# Nanobody edits at the interface with a Stage 0 sporulation protein A homolog

The target is the Stage 0 sporulation protein A homolog from Natranaerobius.

Target sequence: MKGRILVVDDQAGIRMLIKEVLELESHQVETVSTGEDFFNLLKQDDYDFMIVDLLLPGYAGSELLTELNKYASLSKAMVISGIGCPETREKVKKQGVADYMEKPFDLQTLKEKVQRSLEQITA

Starting nanobody, numbered sequentially along the chain: QVQLQESGGGLVQPGGSLRLSCAASGSISSIDGMGWYRQAPGKQREPVAISIDGVLEYYAEPVKGRFTISRDNAQNKVYLQMNSLKPEDTAVYYCWLLERGSDDASWGQGTQVTVSS

This is the structural model for those sequences.
Amino acid sequence: MKGRILVVDDQAGIRMLIKEVLELESHQVETVSTGEDFFNLLKQDDYDFMIVDLLLPGYAGSELLTELNKYASLSKAMVISGIGCPETREKVKKQGVADYMEKPFDLQTLKEKVQRSLEQITA
Amino acid sequence: QVQLQESGGGLVQPGGSLRLSCAASGSISSIDGMGWYRQAPGKQREPVAISIDGVLEYYAEPVKGRFTISRDNAQNKVYLQMNSLKPEDTAVYYCWLLERGSDDASWGQGTQVTVSS
Repeated sequence: MKGRILVVDDQAGIRMLIKEVLELESHQVETVSTGEDFFNLLKQDDYDFMIVDLLLPGYAGSELLTELNKYASLSKAMVISGIGCPETREKVKKQGVADYMEKPFDLQTLKEKVQRSLEQITA
Repeated sequence: QVQLQESGGGLVQPGGSLRLSCAASGSISSIDGMGWYRQAPGKQREPVAISIDGVLEYYAEPVKGRFTISRDNAQNKVYLQMNSLKPEDTAVYYCWLLERGSDDASWGQGTQVTVSS
């Protein structure tokens, strides 16, 4: 299943690799480096899925997800947690996100989780 | 301005091994990642192995299990151990570096790897 996916992560290398890998699977991928750009796009467009880094400058962990939920269902978001993030896996998953991964993560695993989540949304 | 210098290429028989090295120098701030691309005659440049902070090492399918990337972050170096080399691995191998905060990568001049009887 193809999906329109929005990725926010402040690391250019992560944005590049996620975009490259998911586009090989024929997904339409847009990446942004800041929370401001992320939310500006969400105000303008609909996305099938989102990949969200919790350690964005200017946002405290779960507060980012609370803000996101104003624009989109968290069941359409995968969260990536970096080293030093204070939020636990269980706490984040209780907010209703589709999936959760810790850095360092495996790109093949990310690709599989995205595909699985998109199949559930369209089913 | 970052300069990248590759070394370790050469001629090797099928089944042999080579170790490529790349050193980054110049005005280097924070590095997001380093890695290797290759370009075979008549083909487009393609990724081979990439090490990005926060991601497990990425390998192209044709090289999985045979090539191993490693980084020395203290010395701003990246290595590519290439085992069980095949004629289809023949290419110019380019070192690649991405600085944090930059959307444009830096590239080395390349080192020739030739796998032939």

All structures, and all judgments of whether an edit strengthens, weakens or maintains binding, are computed rather than measured.

## CDR2 and the neighboring loops

G54->F, in the binder's CDR2, comes out behind the starting design in the prediction. G54 forms a backbone hydrogen bond with target F105, whereas the phenylalanine rests against target I83 and K103. Binder D32 also loses its bond to the target G13 backbone. The added packing apparently does not repay these losses, and the starting design remains the baseline.

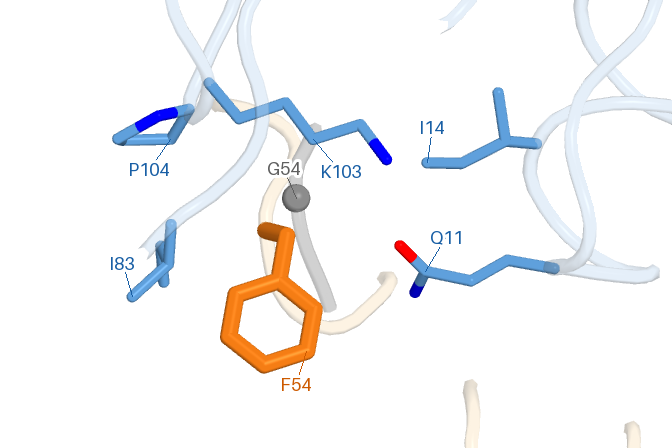
G54->F near target I83, K103 and P104, with the old side chain in gray, the new one in orange and target residues in blue. These views use one predicted model apiece and draw its polar contacts as dashes; the text counts only contacts that most of the models share.

I52->R, also in CDR2, falls far behind in the prediction. I52 lies against G13 and L17 on a target helix, and with arginine the binder cannot be placed reliably. A long, charged side chain probably suits this nonpolar patch poorly.

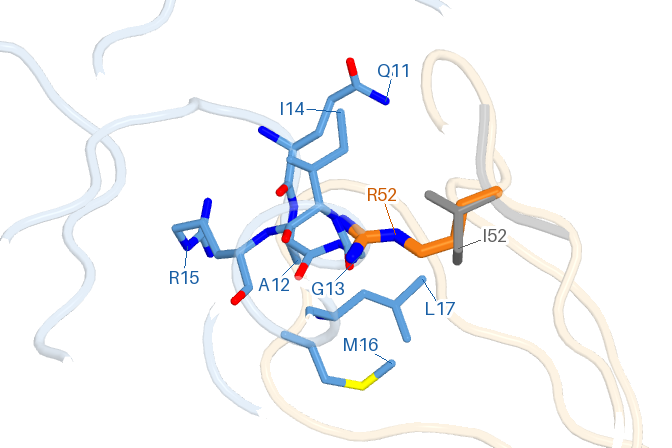
I52->R, superimposed on the baseline pose, beside target G13, I14 and L17.

The CDR3 edit D103->E comes out level with the baseline. Either acid forms a salt bridge with target R15, so that pairing seems to tolerate extra length. Elsewhere, binder L56 gains packing on target I14 and L17, while hydrogen bonds to target Q11 and G13 disappear. The edit is not kept.

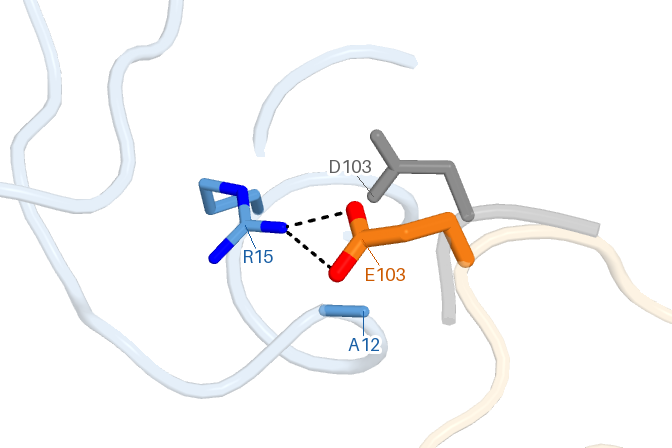
D103->E beside target A12 and R15.

With D32->E in CDR1, the variant comes out ahead in the prediction and becomes the baseline. D32 hydrogen-bonds to target Q11 and the G13 backbone, and E32 retains only the G13 bond. Glutamate may reach the start of the helix more comfortably, but the contacts alone do not explain the gain.

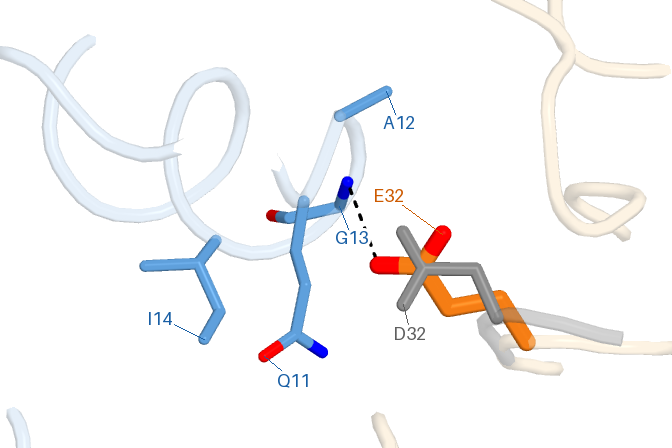
D32->E next to target Q11, A12, G13 and I14.

I52->L moves ahead in the prediction and is carried forward with E32. Leucine keeps the packing against target G13 and L17 and also reaches I14. It matches isoleucine in size but branches farther from the backbone, which may fit the helix surface better.

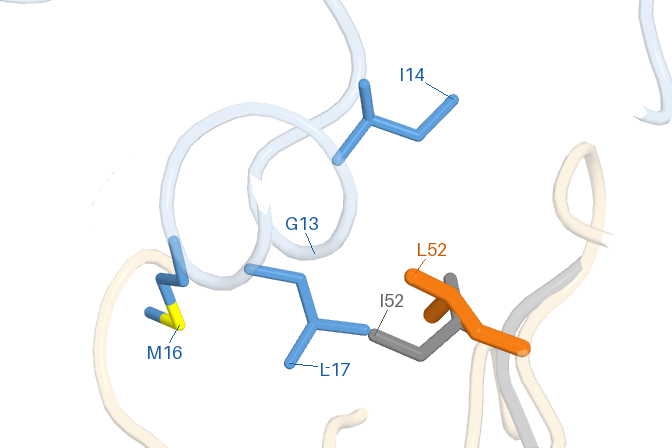
I52->L facing target G13, I14 and L17.

## CDR3 and CDR2 along the target helix

The prediction puts L98->F, in CDR3, even with the baseline, which stays unchanged. L98 contacts target A12, and the larger ring extends to G13 and M16. However, binder E32 loses its bond to target G13, and binder D103 its salt bridge to target R15. The nonpolar gains and polar losses may cancel.

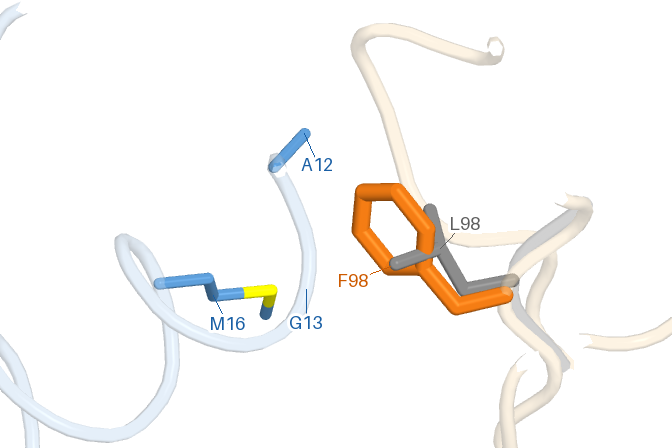
L98->F with target A12, G13 and M16.

L98->E + D104->G comes out far behind in the prediction. E98 still contacts target A12, and binder position 104 has no stable contact before or after. Binder E32 and Y37 lose their hydrogen bonds to target G13 and E20, respectively, and binder L52 leaves target L17. A charge on a nonpolar surface or a looser CDR3 could be responsible, but the variant does not separate them.

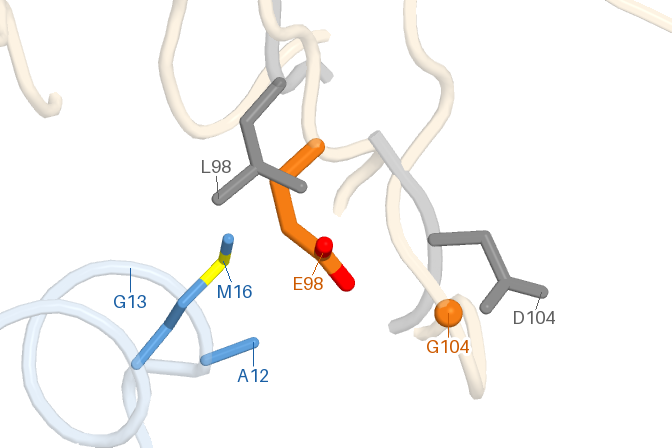
L98->E + D104->G, shown with target A12, G13 and M16.

L52->A leaves the variant far behind the baseline. Where leucine covers target G13, I14 and L17, alanine only grazes L17, and binder Y37 also loses hold of target E20. Together with the isoleucine and arginine results, this suggests that the site needs a sizeable nonpolar side chain of suitable shape.

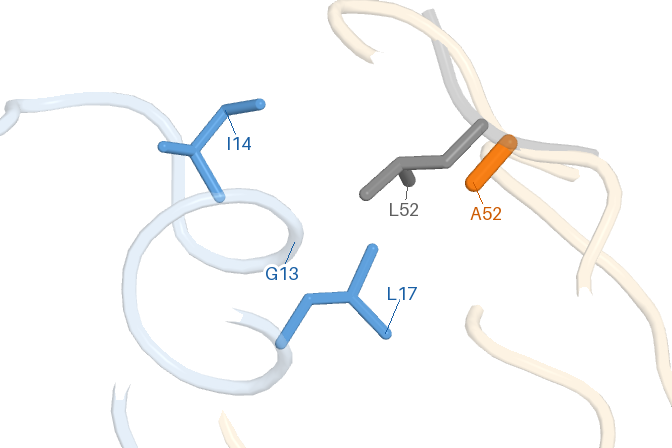
L52->A opposite target G13, I14 and L17.

## The CDR2 strand and its surroundings

Y59->V makes no appreciable difference in the prediction and is not adopted. The tyrosine only brushes target Q108 and valine has no lasting contact, consistent with a position at the rim of the interface.

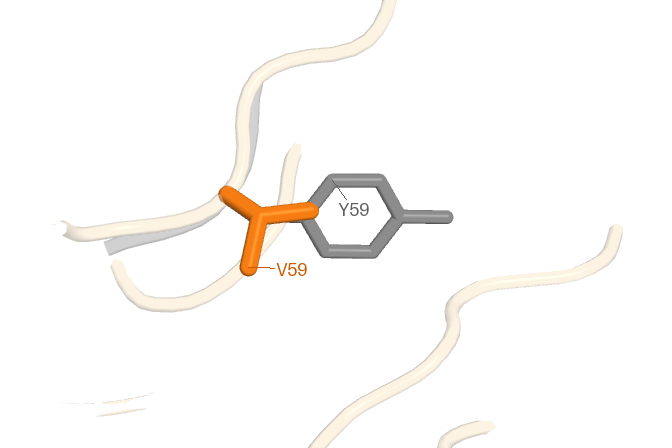
Y59->V, with no target residue near enough to draw.

D53->Q comes out level, so D53 stays. The backbone hydrogen bond from this position to target Q11 disappears, while binder E61 gains a bond to target Q108. The Q11 contact appears dispensable or easily offset.

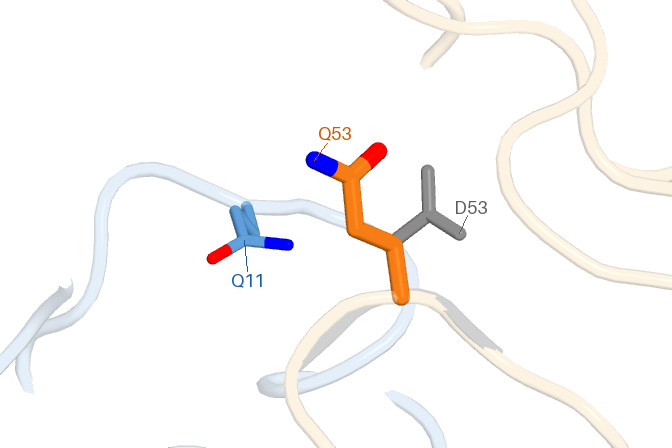
D53->Q near target Q11.

E57->T + D103->E comes out ahead in the prediction, and both edits join the baseline. E57 has no persistent contact, but the T57 backbone hydrogen-bonds to the backbones of target F105 and L107. Target F105 also exchanges binder G54 for V55 as a backbone partner, and binder E61 bonds to target Q108. In CDR3, E103 preserves the salt bridge to target R15.

Threonine favors an extended backbone and may help CDR2 pair with the target loop. The level result for D103->E alone fits that reading, but it comes from an earlier baseline and E57->T is not tested alone, so the gain belongs to the pair.

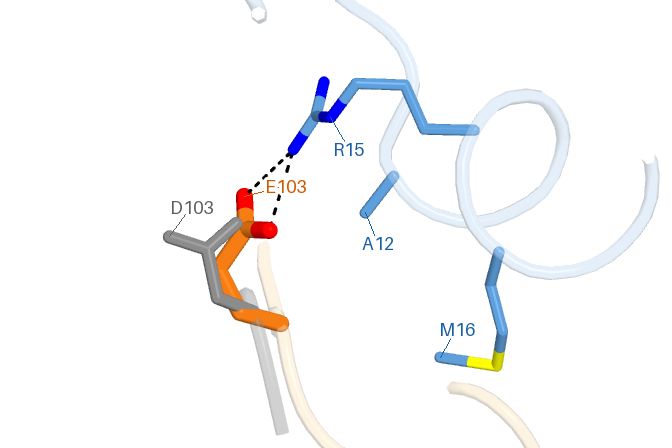
The D103->E edit of this pair, with target A12, R15 and M16.

Y59->I ties with the new baseline and is set aside. The faint contact with target Q108 vanishes, as it does with valine. Backbone pairing with target F105 returns from binder V55 and T57 to G54 at no evident cost, so the exact pairing may not by itself explain the preceding gain.

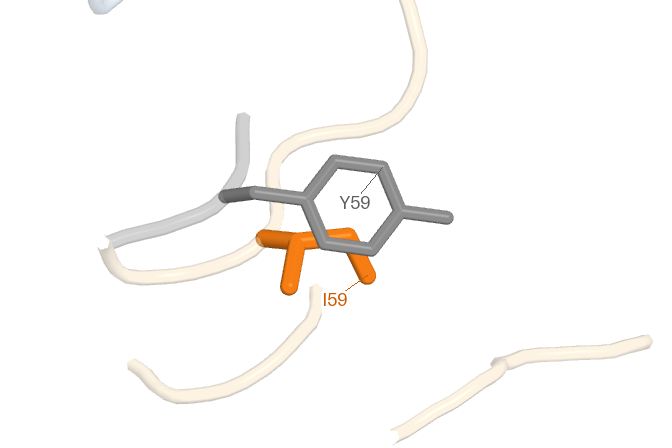
Y59->I, with no target residue within drawing range.

V55->F drops far behind in the prediction. Both side chains contact target I14, but F55 lacks valine's backbone bond to target F105. Binder T57 also loses its bonds to target F105 and L107, and binder E61 its bond to target Q108. The ring is probably too bulky to let the backbones lie together.

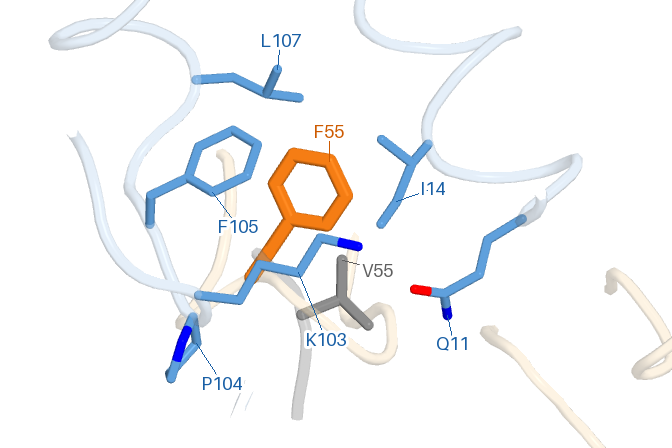
V55->F among target I14, P104, F105 and L107.

With Y58->V, the variant comes out far behind. Tyrosine spans target V21 and L107, whereas valine reaches only L107. The binder shifts, separating its Y37 from target E20 and its I50 from target L17. The ring thus appears to steady the pose by bridging two target helices.

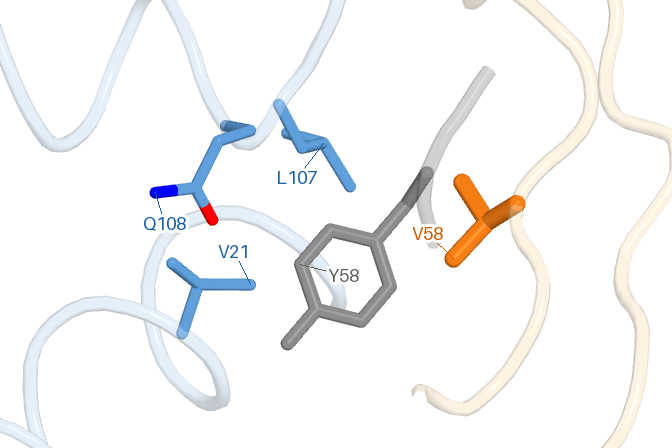
Y58->V beside target V21, L107 and Q108.

## CDR3 near target M16

A105->P is level with the baseline in the prediction and is not retained. Proline packs against target M16, which alanine only skims, but binder W96 loses its own M16 contact. One nonpolar contact seems simply to replace another.

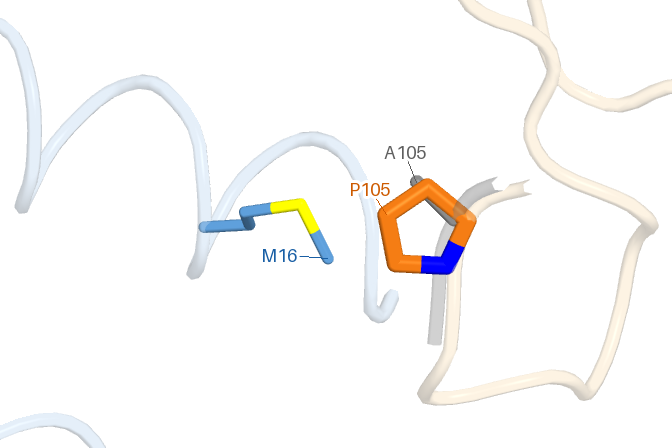
A105->P next to target M16.

Combining L98->F + A105->P puts the variant neither ahead nor behind, and the baseline stands. Glancing contacts become fuller packing, for F98 on target A12, G13 and M16 and for P105 on M16, while CDR2 pairing with target F105 rearranges. As with each edit alone, covering more of this patch brings no predicted benefit.

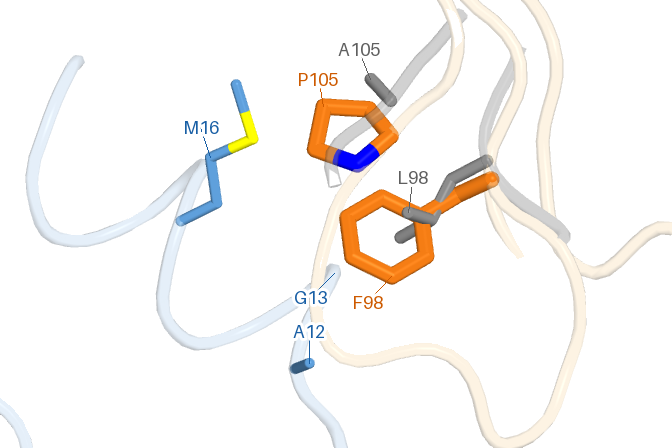
L98->F + A105->P against target A12, G13 and M16.

V55->A + W96->L lands far behind in the prediction. Alanine gives up valine's contacts with target I14 and F105, and leucine keeps tryptophan's contact with target M16 but not L17. The pose moves, and binder L52 and L56 lose packing too. Shrinking both side chains probably underfills the interface, although neither edit can be blamed individually.

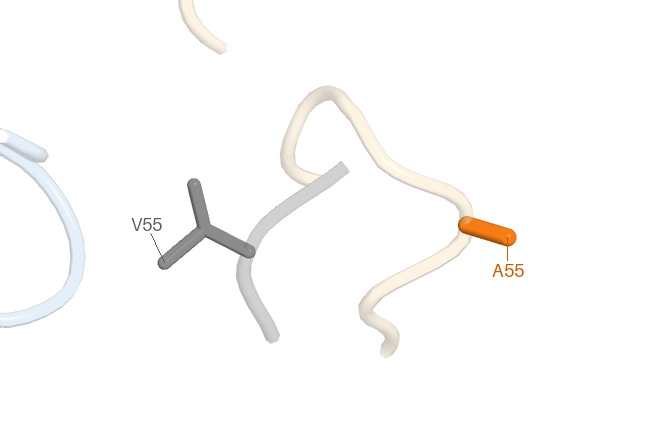
V55->A, with the old binder superimposed on the new pose and no target residue close enough to show.

## The far end of CDR2

Y59->T comes out on a par with the baseline and is not carried forward. Threonine loses the light contact with target Q108, and target F105 again pairs with binder G54. As with valine and isoleucine, the side chain here seems to matter little.

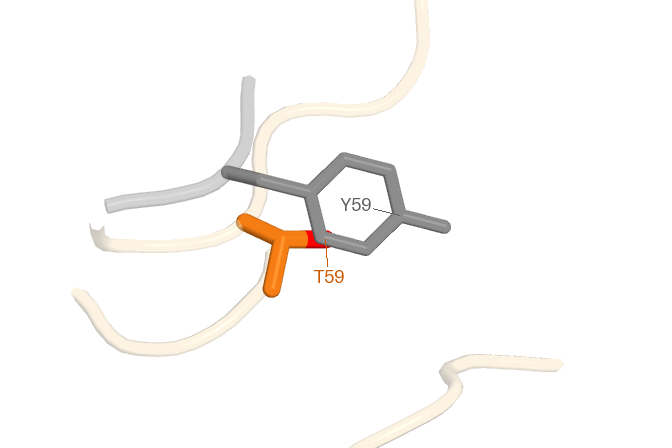
Y59->T, with no target residue near enough to appear.

The prediction places Y58->L far behind. Leucine keeps the contact with target L107 but misses V21, and binder V55 and T57 lose their backbone bonds to target F105. Since valine also misses V21, nonpolar character alone seems insufficient without the reach or flat shape of the ring.

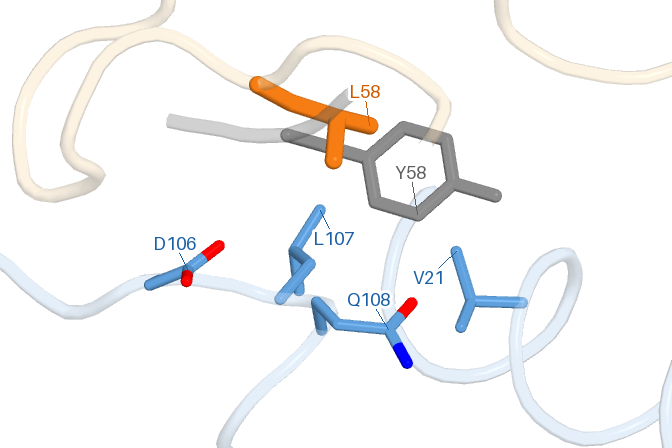
Y58->L with target V21, D106, L107 and Q108.

## The interface as a whole

The best design carries D32->E + I52->L + E57->T + D103->E. It comes out far ahead of the starting design in the prediction, and its interface is modelled with moderate confidence.

Final sequence: QVQLQESGGGLVQPGGSLRLSCAASGSISSIEGMGWYRQAPGKQREPVAISLDGVLTYYAEPVKGRFTISRDNAQNKVYLQMNSLKPEDTAVYYCWLLERGSEDASWGQGTQVTVSS

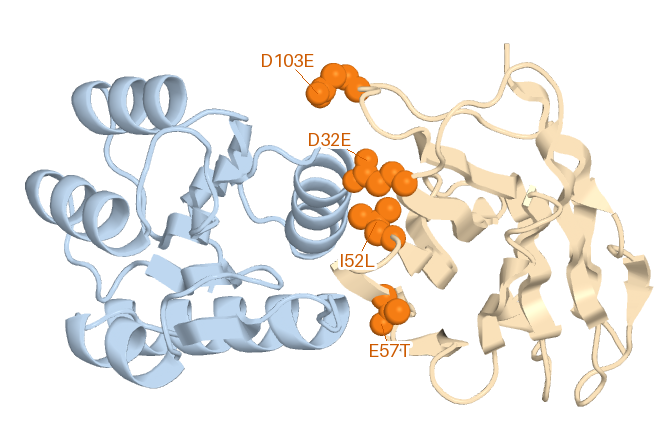
The final complex, with the target in pale blue, the binder in pale orange and side chains that differ from the start as orange spheres.

The predictions favor a binder with closely fitted nonpolar side chains along the target helix. That means leucine at binder position 52 over target G13 and L17, a compact valine at 55 against target I14, and tyrosine at 58 spanning target V21 and L107. Binder I50, L56 and W96 extend this surface, although none is edited alone. Beside it, the CDR2 backbone pairs with target F105 and L107, with threonine at 57 in the best design.

Around this core, the favored design has glutamate at binder position 32 for the target G13 backbone and an acid at 103 for target R15. Framework residues Y37, E61 and K64 make polar contacts with target E20, Q108 and D106, respectively, though E61 also sits near the like charge of target E112.

Edits at binder positions 53 and 59, and extra packing from 98 and 105, make little predicted difference. The predictions disfavor arginine or alanine at 52, phenylalanine at 54 or 55, and smaller aliphatic residues at 58, as well as the pairs L98->E + D104->G and V55->A + W96->L.